The surface our binder covers is a patch of beta strands and their connecting loops on a YncE family protein from Bacillus. The strands offer mostly hydrophobic side chains and an aspartate, while the loops add polar groups and exposed backbone. The binder is a nanobody of 123 residues. All structures and binding effects here are computed, not measured, so they may be mistaken.

Here is the target: MGAVPYSIVITPNGNFAYVANQQSSNVYVINTQTNAVIKIIPVGLLPSGLDVSPDGQSVYVVNTNSNNISVIDTATNTVTATTSLS

And here is the starting nanobody: QVQLVETGGGLVQAGGSLRLSCVASGGTSRIVRMGWFRQAPGKERDFVAGINLISGSLYYQDSVKGRFTISRDNAKNTVYLQMNSLKPEDTAVYYCKAFAISYTSPFDLITVWGRGTLVTVSS

Modelled complex:
Amino acid sequence: MGAVPYSIVITPNGNFAYVANQQSSNVYVINTQTNAVIKIIPVGLLPSGLDVSPDGQSVYVVNTNSNNISVIDTATNTVTATTSLS
Amino acid sequence: QVQLVETGGGLVQAGGSLRLSCVASGGTSRIVRMGWFRQAPGKERDFVAGINLISGSLYYQDSVKGRFTISRDNAKNTVYLQMNSLKPEDTAVYYCKAFAISYTSPFDLITVWGRGTLVTVSS
């Protein structure tokens, strides 16, 4: 289980999925009940790792080619912080 | 198609323990998230615990933190819910849920529910 070639995370209550698109440097927000893409969020280069905070308020995106982490606020679906990995 | 079968429900006294099991079959490599929900009589189905099967991250509803533990055995395609220090308010039908992606696109999510297993906690 979990052996997929995609970076995806599901919010704790299961209502939304966040999918990294490495080539376009975007994260797609998907409503899990309808499969609709409800937002496309610009992030850094080569988003390759995703995780969600235990309370579901934040999604962390590891951007390996820009060497930083984008922090997405799940209430607004916007990047609210970018943290360098240097 | 992904199918889920829950076992381990039953009657237990308050303070007791149960372990629920959810066995997945059919296309299990595409499952990216599993978890447990519960529905008490007259209430809506509520999230209990979840596991991100890619990262291994664990999620818990506040009311079960420290009492319930979700875990997995990938060799058996199974997710467990260890329930300790059970209370009468934990009485519910417990459902396993899986999220899977299609072979053709990560944007085509498949959600699957099990049939549920009844847990009754007597005072």
């Amino acid at each position: 289980m979990g052996a997929v070639p995609y970076s995806i995370v599901i919010t704790p209550n299961g209502n939304f999925a966040y999918v990294a698109n490495q080539q376009s440097s975007n994260v797609y927000v998907i409503n899990t009940q309808t499969n609709a893409v409800i937002k496309i969020i610009p992030v850094g280069l080569l988003p390759s790792g995703l995780d969600v905070s235990p309370d579901g308020q934040s999604v962390y995106v590891v951007n390996t080619n820009s060497n930083n982490i984008s922090v997405i606020d799940t209430a607004t679906n916007t990047v609210t912080a970018t943290t360098s990995l240097s | 198609q992904v199918q889920l079968v829950e076992t381990g429900g039953g009657l237990v006294q308050a303070g007791g323990s149960l372990r629920l099991s959810c066995v997945a079959s059919g296309g299990t490599s595409r499952i990216v998230r599993m978890g447990w929900f519960r529905q008490a009589p007259g209430k809506e189905r509520d999230f209990v615990a979840g596991i991100n099967l890619i990262s291994g991250s664990l999620y818990y509803q506040d009311s079960v933190k420290g009492r319930f533990t979700i875990s997995r055995d990938n060799a058996k395609n199974t997710v467990y819910l260890q329930m300790n220090s059970l209370k009468p308010e934990d009485t519910a039908v417990y459902y396993c849920k899986a999220f899977a992606i299609s072979y053709t696109s990560p944007f085509d999510l498949i959600t699957v529910w099990g049939r549920g297993t009844l847990v009754t906690v007597s005072s």

Residues are numbered straight along each chain, not by an antibody scheme. Substitutions are always in the binder, and each variant is compared with the parent sequence, meaning the best design up to that point.

We begin in CDR1, with R to E at position 33 and M to I at position 34. R33 lies against target I10 and P12 and hydrogen bonds to the backbone of I10, T11 and P12, while M34 touches target M1. The variant is a far poorer predicted binder, with no reliable pose. Glutamate cannot donate hydrogen bonds as arginine does, which may be part of the trouble.

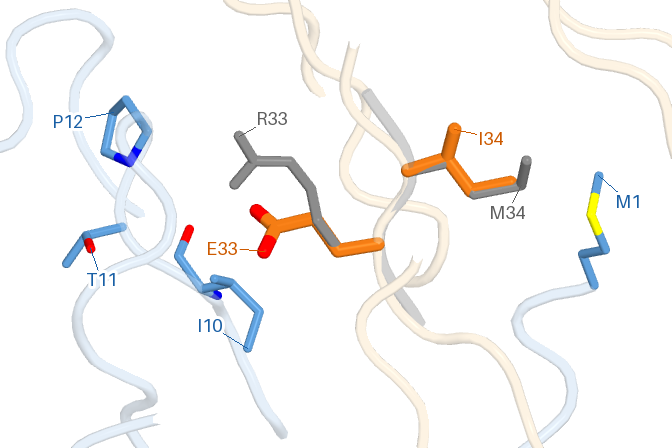
R to E at position 33 and M to I at position 34, overlaid on the parent's pose near target M1 and I10 to P12, with old side chains gray, new ones orange and target residues blue. The close-ups each come from a single predicted structure, whose polar contacts are dashed; the discussion ignores those that don't recur across predictions.

Next come Y to N at position 59, in CDR2, and L to Y at position 109, in CDR3. Y59 covers target P12, V52 and P54. L109 rests on target T32, and its backbone hydrogen bonds to N35. The calculation disfavors the pair and leaves its placement uncertain. Asparagine offers less surface and tyrosine needs more room, so either could be responsible.

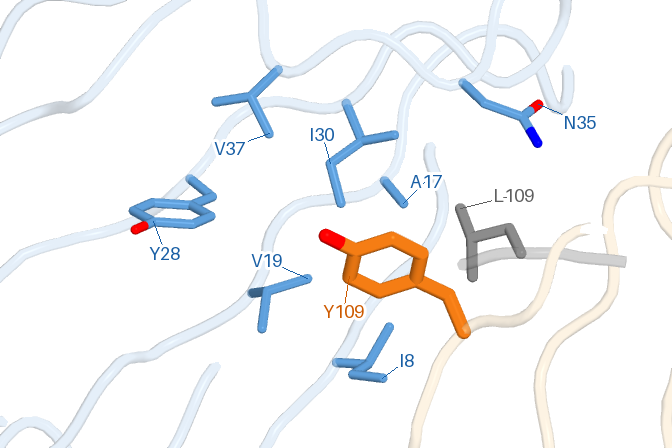
L to Y at position 109, with target residues including I30, N35 and V37.

Now take R to F at position 33 with F to Y at position 99. R33 bonds to the backbone of the target loop around P12, and F99, in CDR3, sits against target I10, G14 and T32. This is a poorer predicted binder, and no dependable pose emerges. Phenylalanine has no side-chain donor for that loop, a plausible cost.

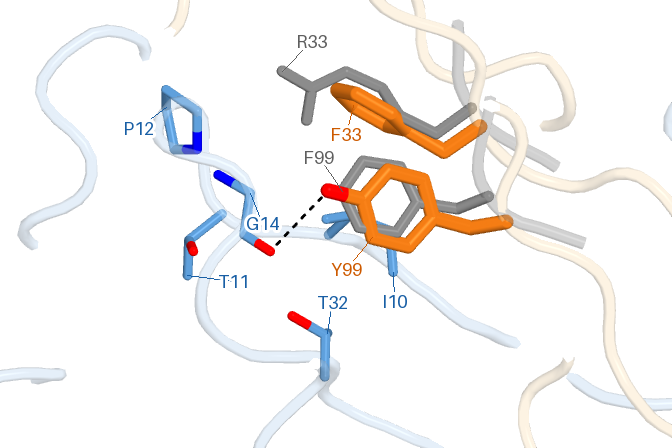
R to F at position 33 and F to Y at position 99, beside target I10, P12, G14 and T32.

Another variant combines I to F at position 54 and F to S at position 99. I54, in CDR2, touches target G2 and V4, and F99 covers I10 and its neighbors. The calculation strongly disfavors it and cannot settle on a pose. Serine probably leaves a hydrophobic spot uncovered, although the added bulk at 54 could also matter.

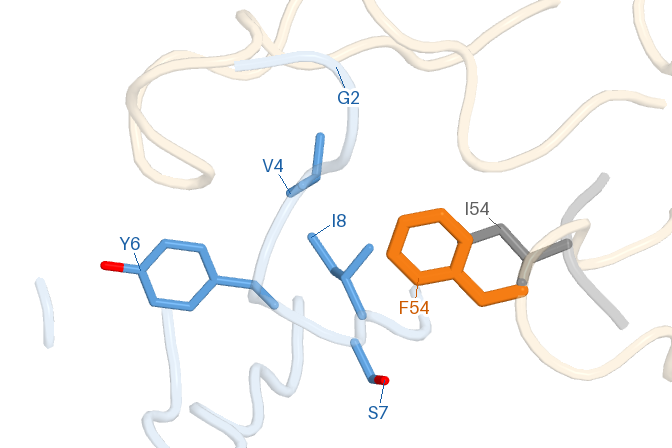
I to F at position 54, near target G2, V4, Y6 and I8.

Consider S to G at position 29 and S to D at position 55. S29, in CDR1, makes a backbone-to-backbone hydrogen bond with target A3, and S55, in CDR2, grazes target D51. We get a much poorer predicted binder that cannot be placed with confidence. The new aspartate may repel D51, and glycine may loosen CDR1.

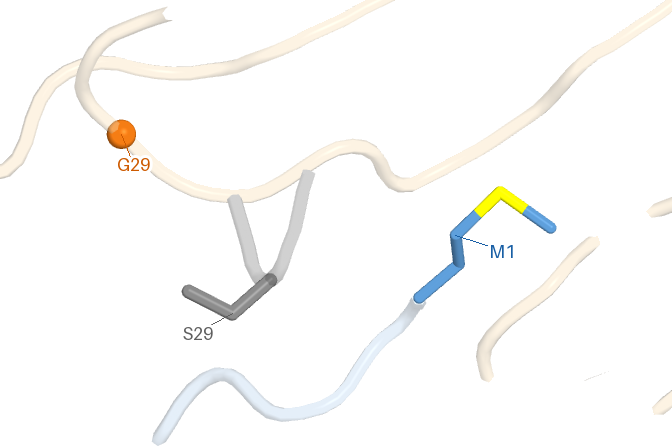
S to G at position 29, overlaid on the parent's pose, with target M1.

In CDR3, we have F to N at position 107 and D to R at position 108. F107 lies across target V19, Y28 and I30, whereas D108 only brushes N35. This variant is heavily disfavored by the calculation, and its pose is unresolved. Asparagine seems ill suited to that hydrophobic patch, but the charge reversal next door cannot be excluded.

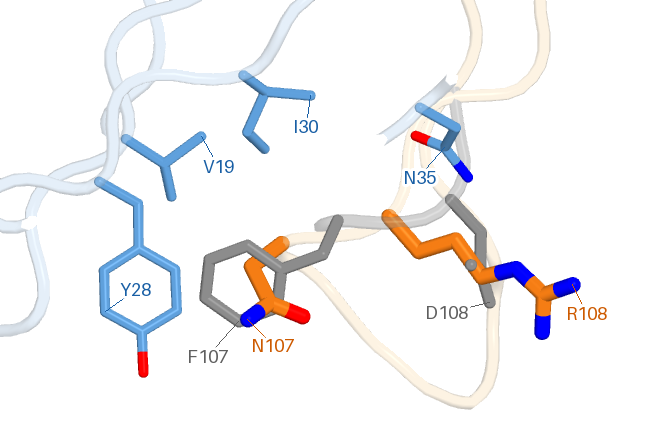
F to N at position 107 and D to R at position 108, facing target V19, Y28, I30 and N35.

Then there is S to R at position 55 with I to V at position 101. S55 makes only glancing contact with target D51, and I101, in CDR3, touches target V4 and Y6. The result is a better predicted binder and becomes the parent sequence. R55 lies against D51 and forms a salt bridge with it, and V101 retains Y6. Binder S102 gains a backbone hydrogen bond to Y6 and F107 reaches target V37, while I54 loses V4. Charge pairing is a likely reason for the gain, though neither substitution is tested alone.

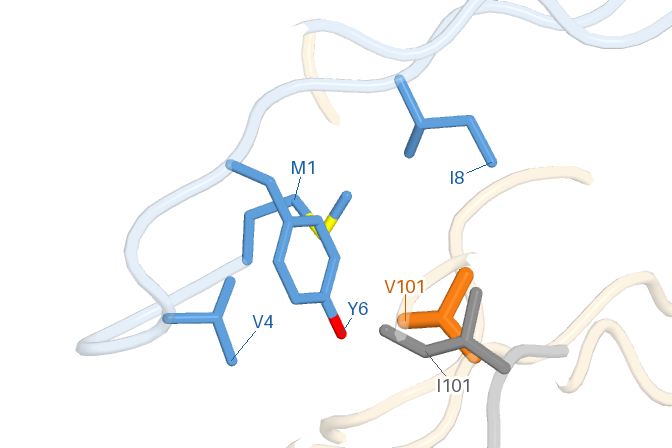
I to V at position 101, with target M1, V4, Y6 and I8.

On this parent we try Y to V at position 59 and T to V at position 104. Y59 spans target P12, V52 and P54, and T104, in CDR3, skims target Y6. The calculation disfavors this by a wide margin, giving no trustworthy pose. Valine may be too short to stand in for the ring at 59.

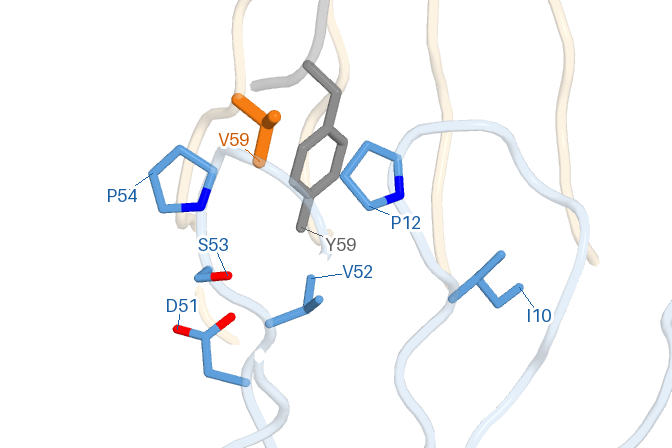
Y to V at position 59, near target P12, V52 and P54.

Now we pair R to Y at position 33 with P to F at position 106. R33 engages target I10 through P12, and P106, in CDR3, sits on target Y6 and V19. Here we have a far poorer predicted binder with no credible placement. A large ring at 106 could crowd the target or reshape CDR3, but we cannot separate the two effects.

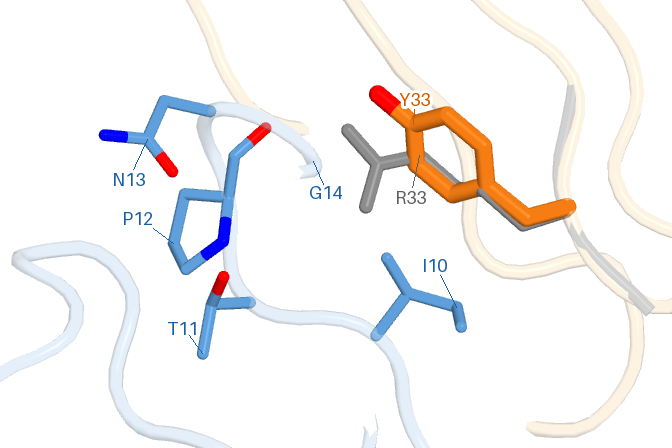
R to Y at position 33, overlaid on the parent's pose beside target I10 to G14.

The next substitutions are R to A at position 33 and I to G at position 54. R33 supplies hydrogen bonds to the target loop, and I54 now just grazes target I8. The variant is disfavored by the calculation. A33 still touches I10 but loses the hydrogen bonds, and G54 makes no lasting contact. Binder N52 picks up target V9 and the I10 backbone, and Y59 bonds to the V52 backbone, apparently without making up the loss.

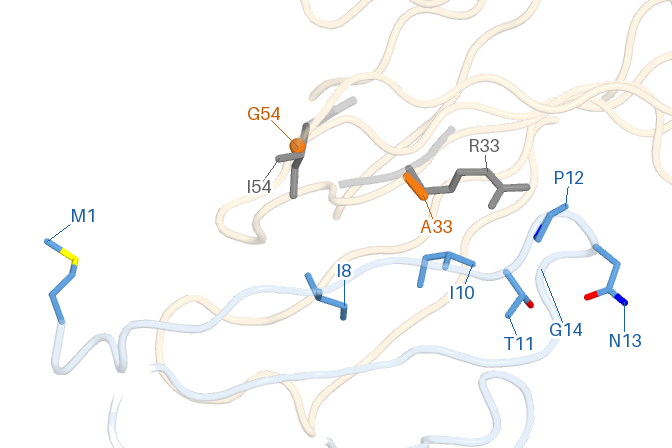
R to A at position 33 and I to G at position 54, with target residues including I8, I10 and P12.

What about Y to A at position 59 and F to Q at position 99? These rings flank the same target loop, Y59 at P12 and F99 at I10 and G14. The answer is a much poorer predicted binder, lacking a reliable pose. Removing both probably takes away too much nonpolar contact.

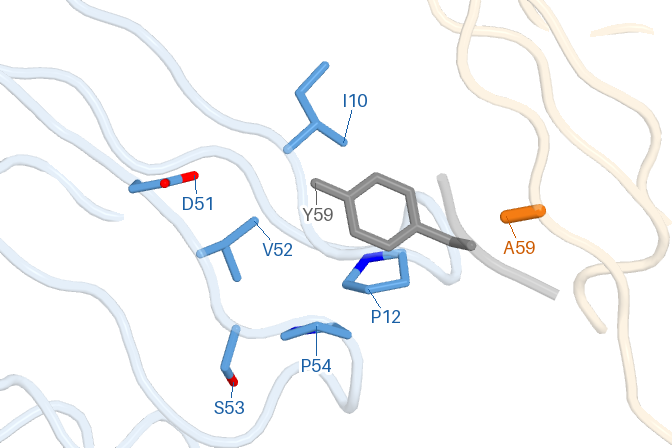
Y to A at position 59, near target P12, V52 and P54.

We turn to S to N at position 57, in CDR2, and L to F at position 109. S57 hydrogen bonds to target D51, and L109 contacts target T32 and N35. The calculation strongly disfavors the combination. N57 has no stable contact, F109 lies on I30 and N35, and the pose shifts. Binder K97 and T111 gain hydrogen bonds to T32 and F99 reaches A17, but R33 loses its bond to I10, Y59 leaves V52 and F99 leaves G14. The larger ring may be nudging the binder out of position.

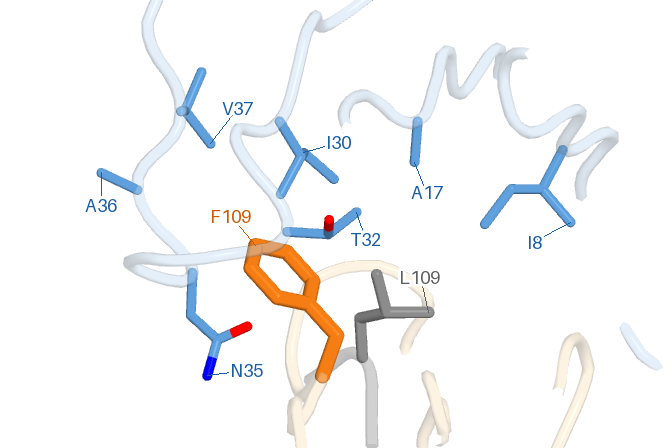
L to F at position 109, with target residues including I30, T32 and N35.

L to F at position 109 also appears with F to K at position 107. In the parent, L109 rests on target T32, and F107 covers target Y28, I30 and V37. This is a far poorer predicted binder, and its pose is uncertain. Putting a charge on a hydrophobic patch is probably costly, on top of any crowding at 109.

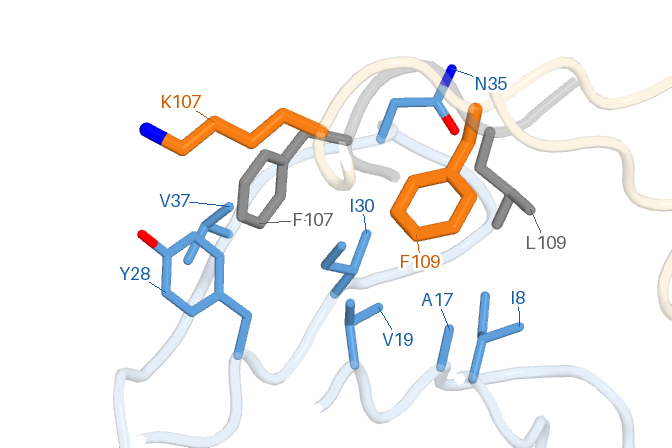
F to K at position 107 and L to F at position 109, near target V19, Y28, I30 and V37.

Now come V to T at position 32, in CDR1, and L to D at position 109. Binder V32 touches target I8, and L109 lies against target T32. The pair is sharply disfavored by the calculation, with no convincing pose. Both substitutions put polar groups into nonpolar contacts, and aspartate would be especially hard to bury.

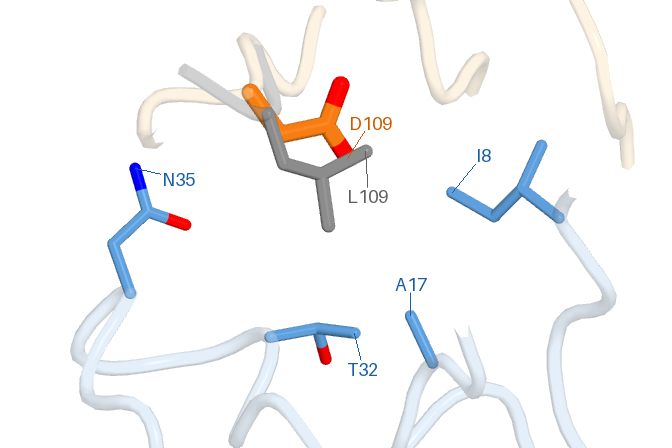
L to D at position 109, overlaid on the parent's pose near target I8, A17, T32 and N35.

Let us look at I to V at position 54 and Y to W at position 103. I54 is at the fringe of target I8, and Y103, in CDR3, rests on target A3 and V4. Together they give a poorer predicted binder. V54 touches G2, while W103 gives up A3 and V4 and only brushes Y6. The larger ring may not fit where tyrosine does.

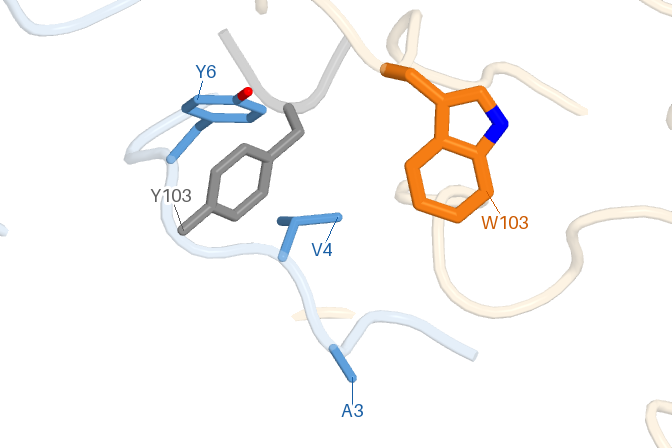
Y to W at position 103, with target A3, V4 and Y6.

We return to F to Y at position 99, this time with P to G at position 106. F99 contacts target I10, G14 and T32, and P106 contacts target Y6 and V19. The calculation favors this variant, which becomes the parent sequence. Y99 keeps those contacts and adds a hydrogen bond to the G14 backbone, while G106 only skims Y6. The pose shifts, bringing binder Y103 and F107 onto Y6 and letting T111 bond to the T32 backbone. S57 loses its bond to D51, Y59 leaves V52 and V101 leaves Y6. The new bond at 99, a more flexible CDR3, or both may explain the gain.

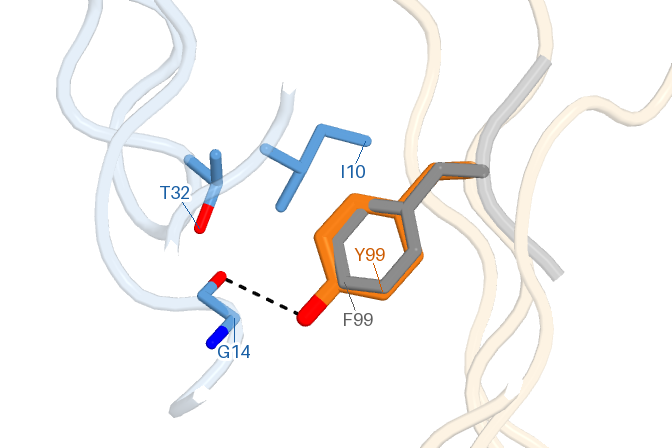
F to Y at position 99, beside target I10, G14 and T32.

From there we make R to Y at position 33 and Y to I at position 99. R33 touches target I10 and bonds to the backbone of T11 and P12. Y99 covers target I10, G14 and T32 and bonds to the G14 backbone. This is a better predicted binder, and both substitutions are kept. Y33 lies on I10, P12 and G14 and hydrogen bonds to the backbone of P12 and G14, while I99 keeps the packing at its position. Binder V32 gains I10, R55 regains close contact with D51 and K97 bonds to the G14 backbone, though T111 loses its packing on T32. The smaller isoleucine may make room for Y33. Since tyrosine at 33 was disfavored alongside F99 and F106, its value probably depends on its companions.

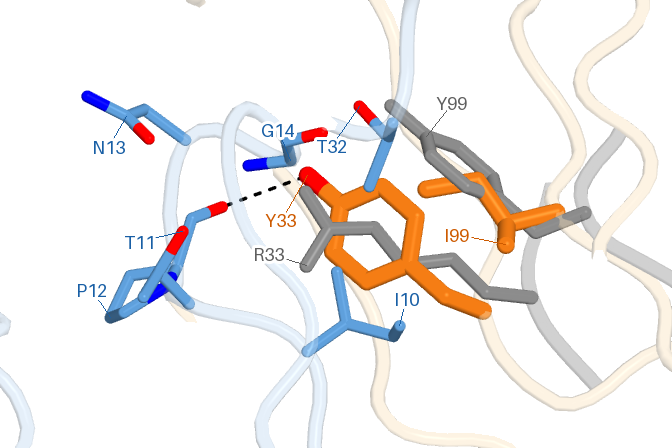
R to Y at position 33 and Y to I at position 99, with target I10 to G14 and T32.

That variant is the best overall, a far better predicted binder than the start, with a confidently modelled interface. It differs from the start by Y33, R55, I99, V101 and G106.

Here is its sequence: QVQLVETGGGLVQAGGSLRLSCVASGGTSRIVYMGWFRQAPGKERDFVAGINLIRGSLYYQDSVKGRFTISRDNAKNTVYLQMNSLKPEDTAVYYCKAIAVSYTSGFDLITVWGRGTLVTVSS

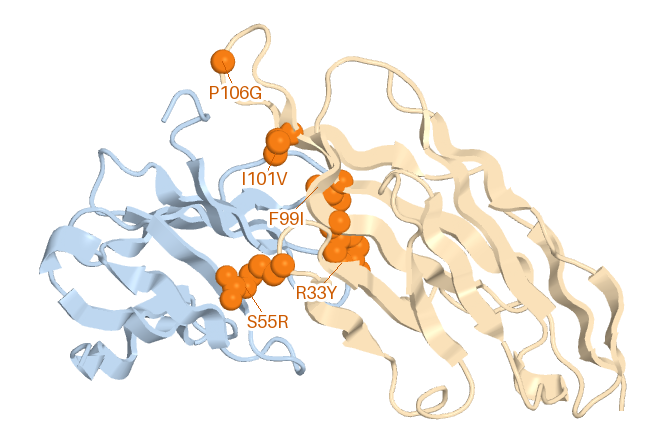
The final complex, with the target pale blue, the binder pale orange and the side chains that differ from the start as orange spheres.

So what does this target want? Because substitutions come in pairs, these preferences are inferences. At the target loop from I10 to G14, the predictions favor a side chain at binder position 33 that both packs and donates a hydrogen bond, beside a sizeable hydrophobic residue at 99. Tyrosine with isoleucine does best. They also favor arginine at 55 opposite target D51, and keeping Y59 against target P12.

In CDR3, the predictions favor Y103 on target V4 and Y6, F107 on Y6 and V19, and L109 on I30 and T32, with small residues accepted at 101 and 106. They argue against acidic residues at 33, 55 or 109, polar replacements such as serine or glutamine at 99 and asparagine or lysine at 107, a smaller side chain at 59, and added bulk at 103, 106 or 109.